Biochemist: The target is glutathione S-transferase, with this sequence: MSPNLTLWGRANSANVQKTLWALEELGLPYTHKLVGGAYGGLDEPGYRAMNPNGLVPTLQDGEMTVWESHATLRYLAASYGENTLWPADPRERALVDQWTDWTATTFQPGWIAVFWLLVRTPPEQRDEKAIAAALARTVAALRILDANLAERDYVAGDKLSYADIAAGVALYRWFTMEIDRPAMPGVENWYRRLQERPAFRKAVMVSYDELAGRSAF

The starting minibinder is: MSEYRLIQILFFLETAGINPEFIEDFSDAMERDPEFREILGKLSPEDYRELLEAAKNFRRYMSDV

A model of the two together, with the target as the first chain:
């Protein structure tokens, strides 16, 4: 099976960064087409035919098209990441999936709210009470991750999995946003380990300065 | 209403456990929570309608970071 991969989405989108990170970790060849944000194109009929939500990322592999960033992670891991990102044992995979799904339902909504209310909002228009509430929510989720990471190098065990990609994409922004961060040694150690990975540096450690004060899609 | 204020109100609702995308109107939230009543009750009819329209696209805000 020969990959024929195209990733659609602006490089400074956190959800696009998940797919890009997985592609880089797996050493896969791909074409990266920029859409969304300043590039536009999300409302074009051709794009909507691939992704009916008009969102990023969208991943193509030959004739096959996948949307939802976490679905792209599972597809790439299952198709190209056997014994690396994709544990063959369903018991091990369930642990990866619980953190991946928890990220979608619990962790990401919190830190996205912080990013919108702080970074995407000009300073003079910020609602400090709203920011504080979003921060408290995000900190609560991070403390769950921190306790877990006190006992292991990666979210689901001793090796990188797609759970680390789903959750870890937040870390560059979390540690560089202008916020008061509580100490979380497990998360901090995990972030340091991720920074040693060329794929993380390339895919995730990308400037979001262009997004400052930008409310448009 | 400022687009930033629209977004702030939507995330405030979401943080309180209310998914803005699936709400037909905000009357239940206003009855249950004095802070929502204070914020939403001060909106002009036009601003309230604008907020409802923005709420239908809340998934885009959650994805466009």
């Amino acid at each position: 099976m020969s990959p024929n991969l195209t990733l659609w989405g602006r490089a400074n989108s956190a959800n696009v960064q998940k797919t890009l990170w997985a592609l880089e970790e797996l050493g896969l060849p791909y074409t990266h087409k920029l859409v969304g944000g300043a590039y536009g194109g999300l409302d074009e009929p051709g794009y909507r035919a691939m992704n009916p939500n008009g969102l990023v990322p969208t991943l193509q592999d030959g004739e096959m098209t996948v949307w939802e960033s976490h679905a792209t992670l599972r597809y790439l891991a299952a198709s190209y990441g056997e014994n690396t990102l994709w544990p063959a044992d369903p018991r091990e995979r369930a642990l990866v999936d619980q953190w991946t799904d928890w990220t979608a339902t619990t962790f990401q909504p919190g830190w996205i709210a912080v990013f919108w209310l702080l970074v995407r909002t000009p300073p003079e228009q910020r609602d400090e009470k709203a920011i504080a509430a979003a921060l408290a929510r995000t900190v609560a989720a991070l403390r769950i991750l921190d306790a877990n990471l006190a006992e292991r190098d990666y979210v689901a065990g001793d090796k990188l999995s797609y759970a680390d990609i789903a959750a870890g994409v937040a870390l560059y922004r979390w540690f560089t946003m202008e916020i008061d961060r509580p100490a979380m040694p497990g998360v901090e150690n995990w972030y340091r380990r991720l920074q040693e990975r060329p794929a993380f540096r390339k895919a995730v450690m990308v400037s979001y300065d262009e997004l400052a004060g930008r409310s448009a899609f | 209403m400022s687009e930033y204020r629209l977004i702030q109100i939507l995330f405030f609702l979401e943080t309180a456990g209310i998914n803005p995308e699936f709400i037909e109107d905000f009357s239940d939230a206003m009855e249950r929570d004095p802070e929502f009543r204070e914020i939403l009750g001060k909106l002009s009819p036009e601003d309230y309608r604008e907020l409802l329209e923005a709420a239908k696209n809340f998934r885009r805000y959650m994805s466009d970071v």

Structural biologist: All the structures and binding effects we discuss are predicted by computation, not measured in a laboratory.

Biochemist: What happens with Y to D at position 4 of the binder?

Structural biologist: It ranks worse than the starting design, which remains our reference. In helix 1, Y4 lies against the target's T121, P122, Q125 and S215 and hydrogen-bonds to the G213 backbone. Aspartate hydrogen-bonds to S215 but gives up T121 and G213, so a short, charged side chain may suit these loops less well.

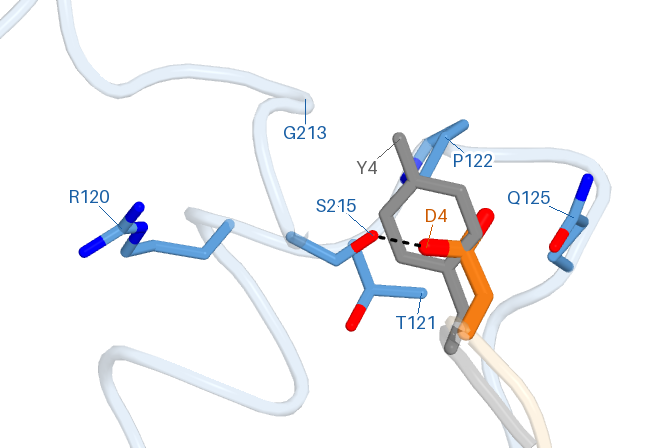
Y to D at position 4, with the old side chain gray, the new one orange and target residues, including T121, P122, Q125 and S215, blue. The close-ups each come from a single predicted structure, whose polar contacts are dashed; the text follows the consensus of the predictions, so the two can differ.

Biochemist: How about L to I at position 6 with Y to W at position 61?

Structural biologist: That variant ranks better and becomes the reference. Neither residue at position 6 touches the target consistently. In helix 4, tryptophan meets the target's W116 and F217 as tyrosine does, keeping a backbone hydrogen bond to W116. The binder's F12 and T15 gain contacts with the target's A130 and A133, but this variant alone cannot separate the changes.

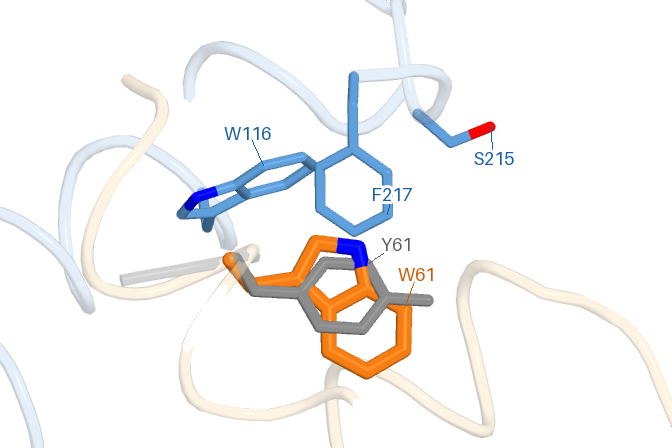
Y to W at position 61, with target residues W116, S215 and F217.

Biochemist: And Y to N at position 4 with M to E at position 62?

Structural biologist: It ranks about the same, so neither is kept. Asparagine trades tyrosine's broad loop contacts for a hydrogen bond to the target's Q125. Glutamate only grazes the target's P109, where methionine rests. Both changes could be mild, or they could offset each other.

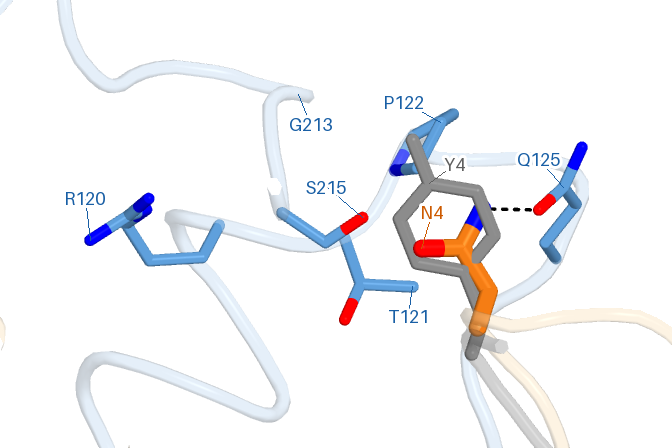
Y to N at position 4, with target residues including T121, P122 and Q125.

Biochemist: What about D to F at position 64 with V to F at position 65?

Structural biologist: This pair ranks far worse than the reference. In the binder's tail, replacing D64 removes a salt bridge to the target's R10, and F65 lacks valine's contacts with the target's F115 and W116. The binder's W61 also leaves W116. Lost charge pairing, added bulk or both could be responsible.

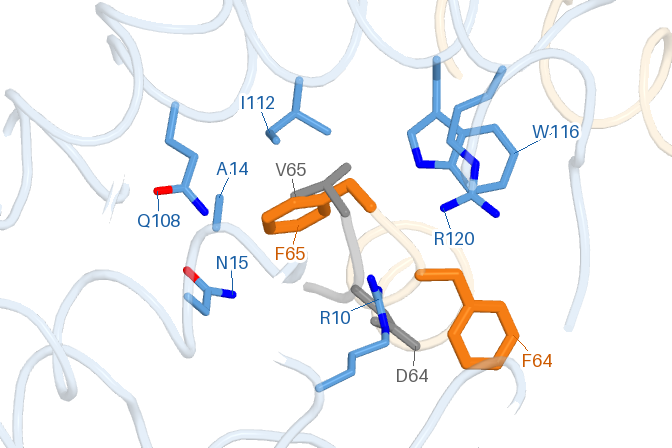
D to F at position 64 and V to F at position 65, with target residues including R10, I112, W116 and R120.

Biochemist: What does E to V at position 14 do?

Structural biologist: It ranks better, and V14 joins the reference. This helix 1 glutamate forms a salt bridge with the target's R137. Valine instead touches the target's P109 while its backbone hydrogen-bonds to R137. The binder's M62 also gains the target's Q108 and I112. A compact nonpolar contact seems more useful here than the salt bridge.

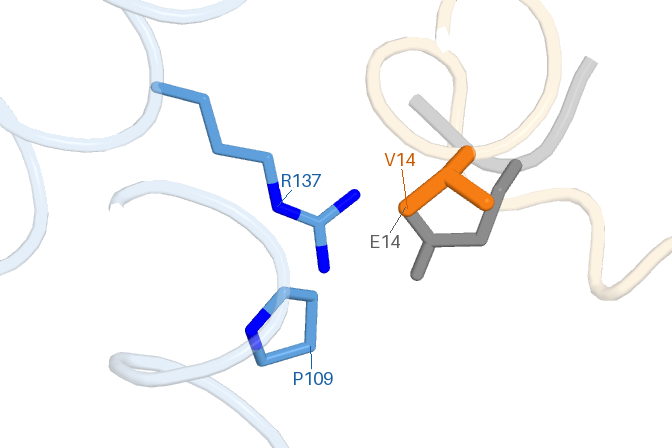
E to V at position 14, with target residues P109 and R137.

Biochemist: Suppose we take S to Y at position 2 with V to Y at position 65?

Structural biologist: The variant ranks far worse. Position 2 has no lasting target contact either way. V65 nestles among the target's A14, W111, I112 and F115, with its backbone hydrogen-bonded to R173. Tyrosine leaves that hydrophobic pocket, and the binder's D64 loses its salt bridge to the target's R120. I suspect the displaced tail, though neither change is isolated.

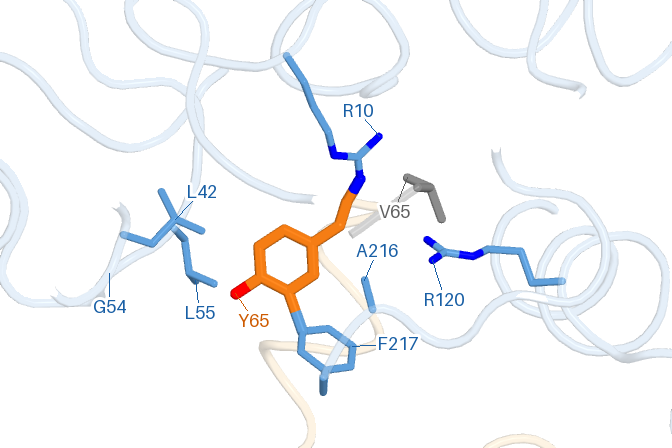
V to Y at position 65, with the old binder overlaid on the new pose and target residues including R10, L55 and R120.

Biochemist: How does T to A at position 15 fare with M to F at position 62?

Structural biologist: Together they rank better, and both carry forward. Alanine keeps threonine's contacts with the target's A133 and A134, and phenylalanine keeps methionine's with the target's Q108, P109 and I112. The contacts don't explain the gain. Alanine's preference for helices or the ring's rigidity might contribute.

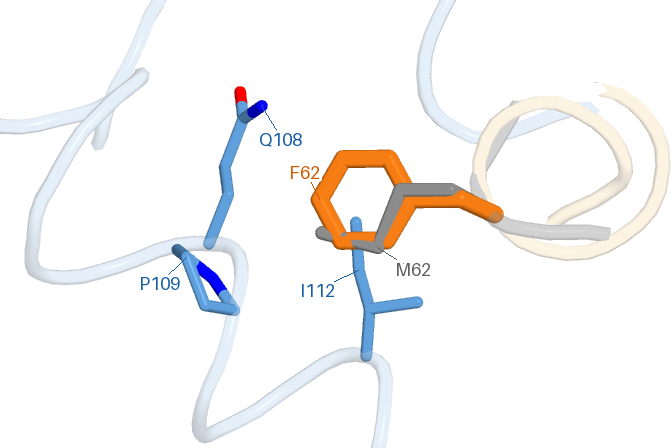
M to F at position 62, with target residues Q108, P109 and I112.

Biochemist: And Q to E at position 8 with V to F at position 65?

Structural biologist: That ranks far worse than the new reference. Q8 touches the target's L117 and hydrogen-bonds to the Q125 backbone. Glutamate loses both and sits near the target's D127, where like charges may repel. F65 retains valine's pocket contacts, but the binder's F62 loses the target's Q108, so either change could hurt.

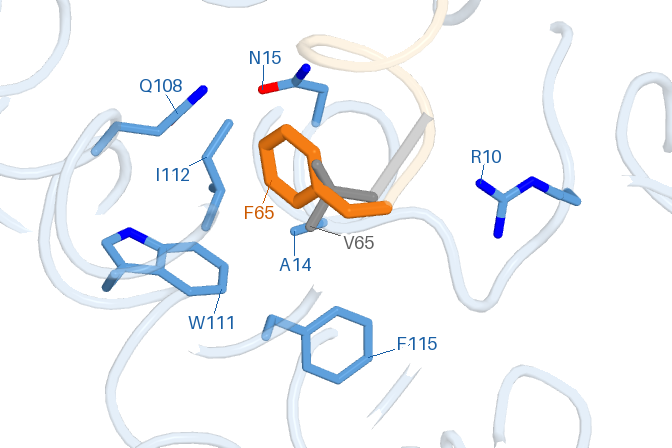
V to F at position 65, with target residues including A14, W111, I112 and F115.

Biochemist: What comes of Q to R at position 8 with F to Y at position 11?

Structural biologist: It also ranks far worse. In the reference, Q8 meets the target's L117, and F11 covers its I112, A113, W116 and L117. The variant cannot be placed reliably on the target, so I can't describe its new contacts.

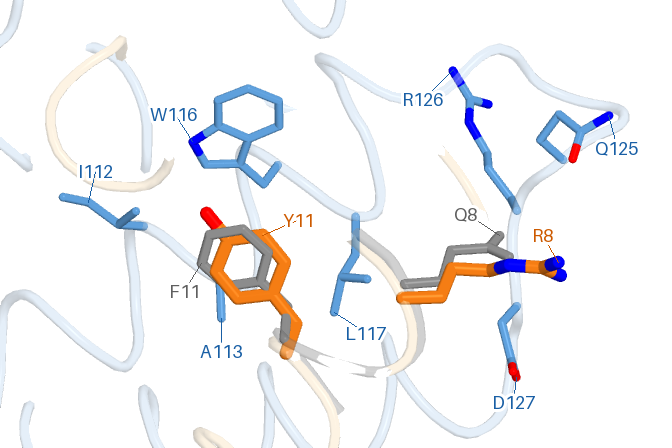
Q to R at position 8 and F to Y at position 11, with target residues including I112, W116, L117 and Q125.

Biochemist: And F to Y at position 11 alone?

Structural biologist: Even alone, it ranks far worse. Tyrosine keeps the target's A113, W116 and L117 but loses I112, and the binder's I7, F12 and V14 also lose contacts. This hydrophobic patch probably accommodates the added hydroxyl poorly, unsettling helix 1.

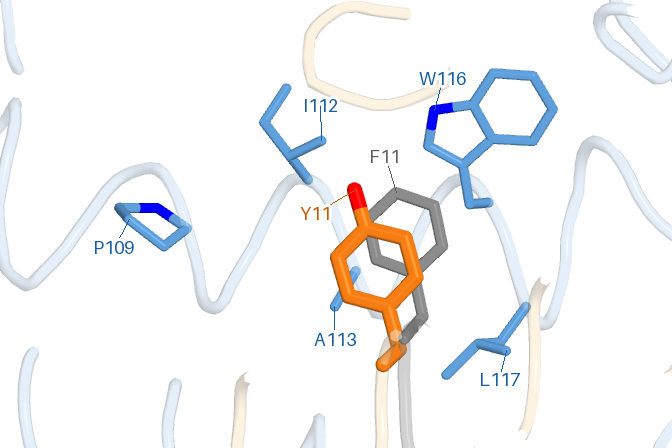
F to Y at position 11, with target residues including I112, A113, W116 and L117.

Biochemist: What about R to P at position 5?

Structural biologist: Proline ranks far worse. Arginine's salt bridge to the target's D127 disappears with nothing stable in its place, and the binder's Y4 and V65 lose some contacts. Proline lacks the backbone NH used in helical hydrogen bonds, so it may also distort helix 1.

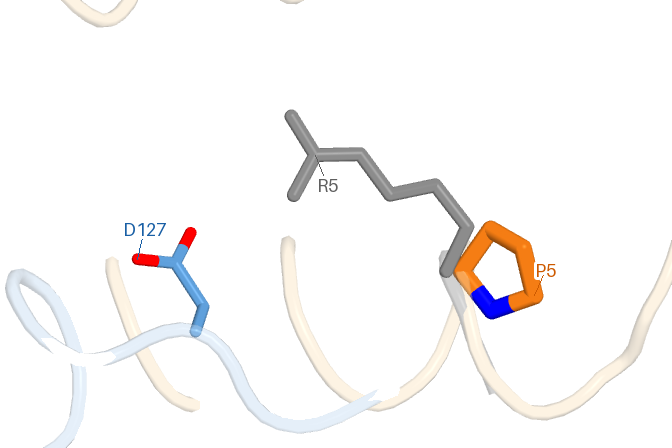
R to P at position 5, with target residue D127.

Biochemist: What happens with W to Y at position 61?

Structural biologist: Restoring tyrosine ranks far worse, so W61 stays. Either residue leans against the target's W116 and makes a backbone hydrogen bond to it, leaving the difference unexplained by contacts. This variant does isolate the value of tryptophan, whose larger ring may cover that surface better.

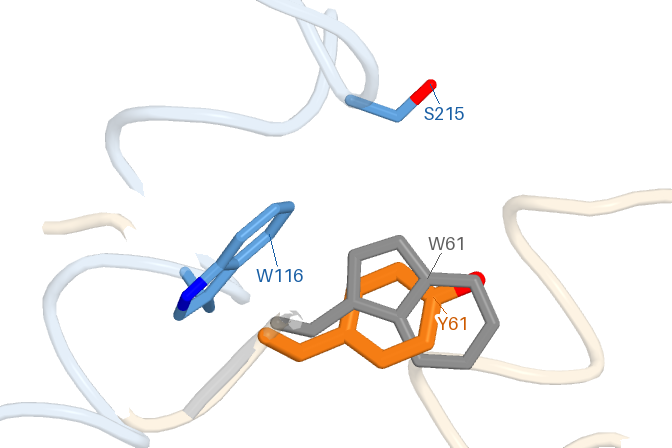
W to Y at position 61, with target residues W116 and S215.

Biochemist: How about V to D at position 14 with W to M at position 61?

Structural biologist: Against the reference, it ranks far worse. Aspartate forms a salt bridge with the target's R137 but loses P109, while methionine leaves the target's W116 for F217. Both give up nonpolar contacts of previously favored residues, so both may contribute.

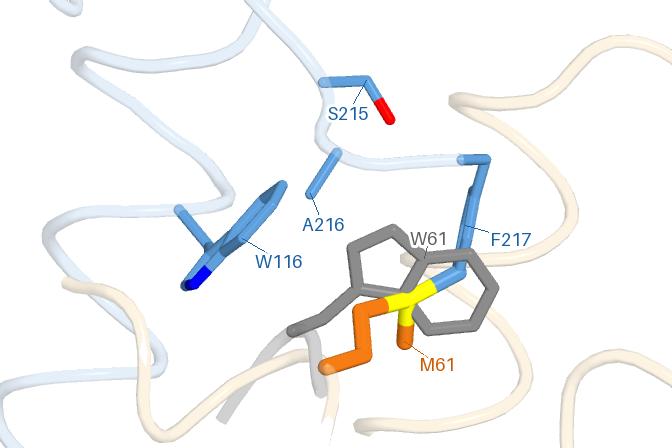
W to M at position 61, with target residues including W116 and F217.

Biochemist: And Y to N at position 4 with V to W at position 14?

Structural biologist: This combination ranks far worse. Asparagine hydrogen-bonds to the target's Q125 and S215 but loses T121, P122 and G213. Tryptophan keeps valine's partners and adds the target's A113, while the binder's R59 and F62 lose contacts. Since N4 appears in an earlier neutral pair, bulk at position 14 is a plausible but unproven cause.

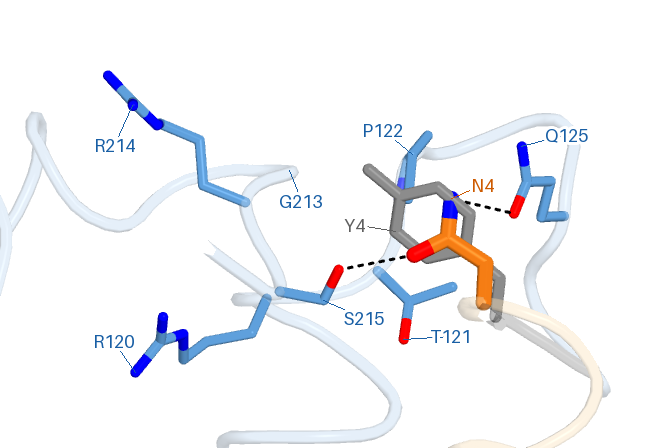
Y to N at position 4, with target residues including T121, P122, Q125 and S215.

Biochemist: What about Y to F at position 4 with R to H at position 5?

Structural biologist: It ranks about level, and the reference stays. Phenylalanine preserves the ring's contacts and adds the target's R214, without the hydrogen bond to G213. Histidine loses the salt bridge to the target's D127. Those polar interactions look dispensable in this pair, suggesting that proline's penalty involves more than lost charge.

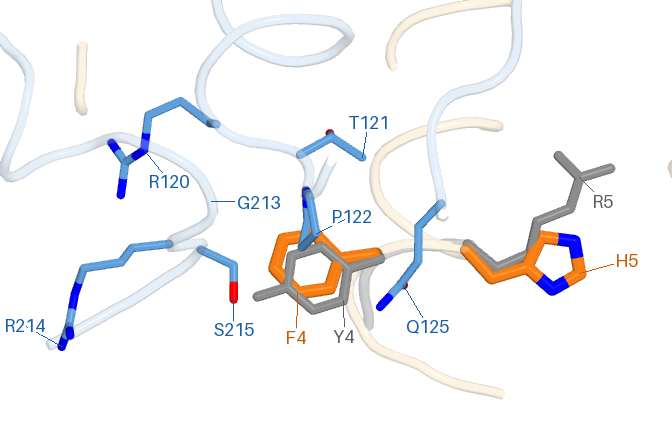
Y to F at position 4 and R to H at position 5, with target residues including T121, P122, Q125 and R214.

Biochemist: Which design is best overall?

Structural biologist: The one carrying I6, V14, A15, W61 and F62. It ranks far better than the start, and its interface is predicted with confidence: MSEYRIIQILFFLVAAGINPEFIEDFSDAMERDPEFREILGKLSPEDYRELLEAAKNFRRWFSDV

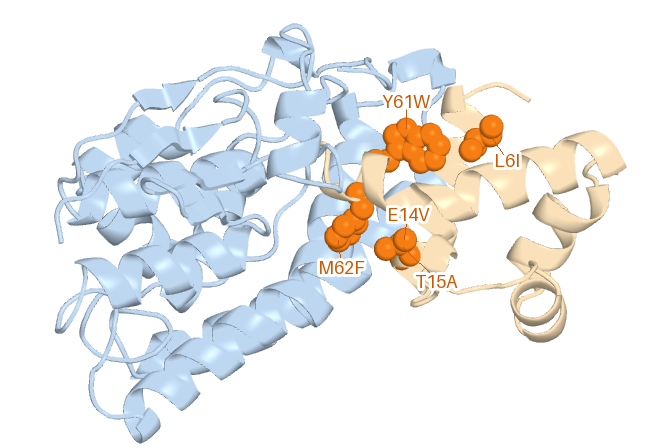
The whole final complex, with the target pale blue, the binder pale orange and side chains that differ from the start as orange spheres.

Biochemist: So what does this target want from a binder?

Structural biologist: The predictions favor well-fitted nonpolar side chains along the target's helical surface from Q108 to L117. Single changes support phenylalanine at binder position 11, valine at 14 and tryptophan at 61, while A15 and F62 are supported only as a pair. Around that core, the favored design lays an aromatic ring at position 4 against the target's loops and keeps Q8 neutral. Its tail pairs D64 with the target's R10 and R120 and tucks V65 into a hydrophobic pocket.

The predictions disfavor aspartate at binder position 4, proline at 5, and tyrosine at 11 or 61. Less certainly, because the changes come in pairs, they also argue against charge at 8, aspartate or tryptophan at 14, methionine at 61, and aromatic rings at 64 or 65.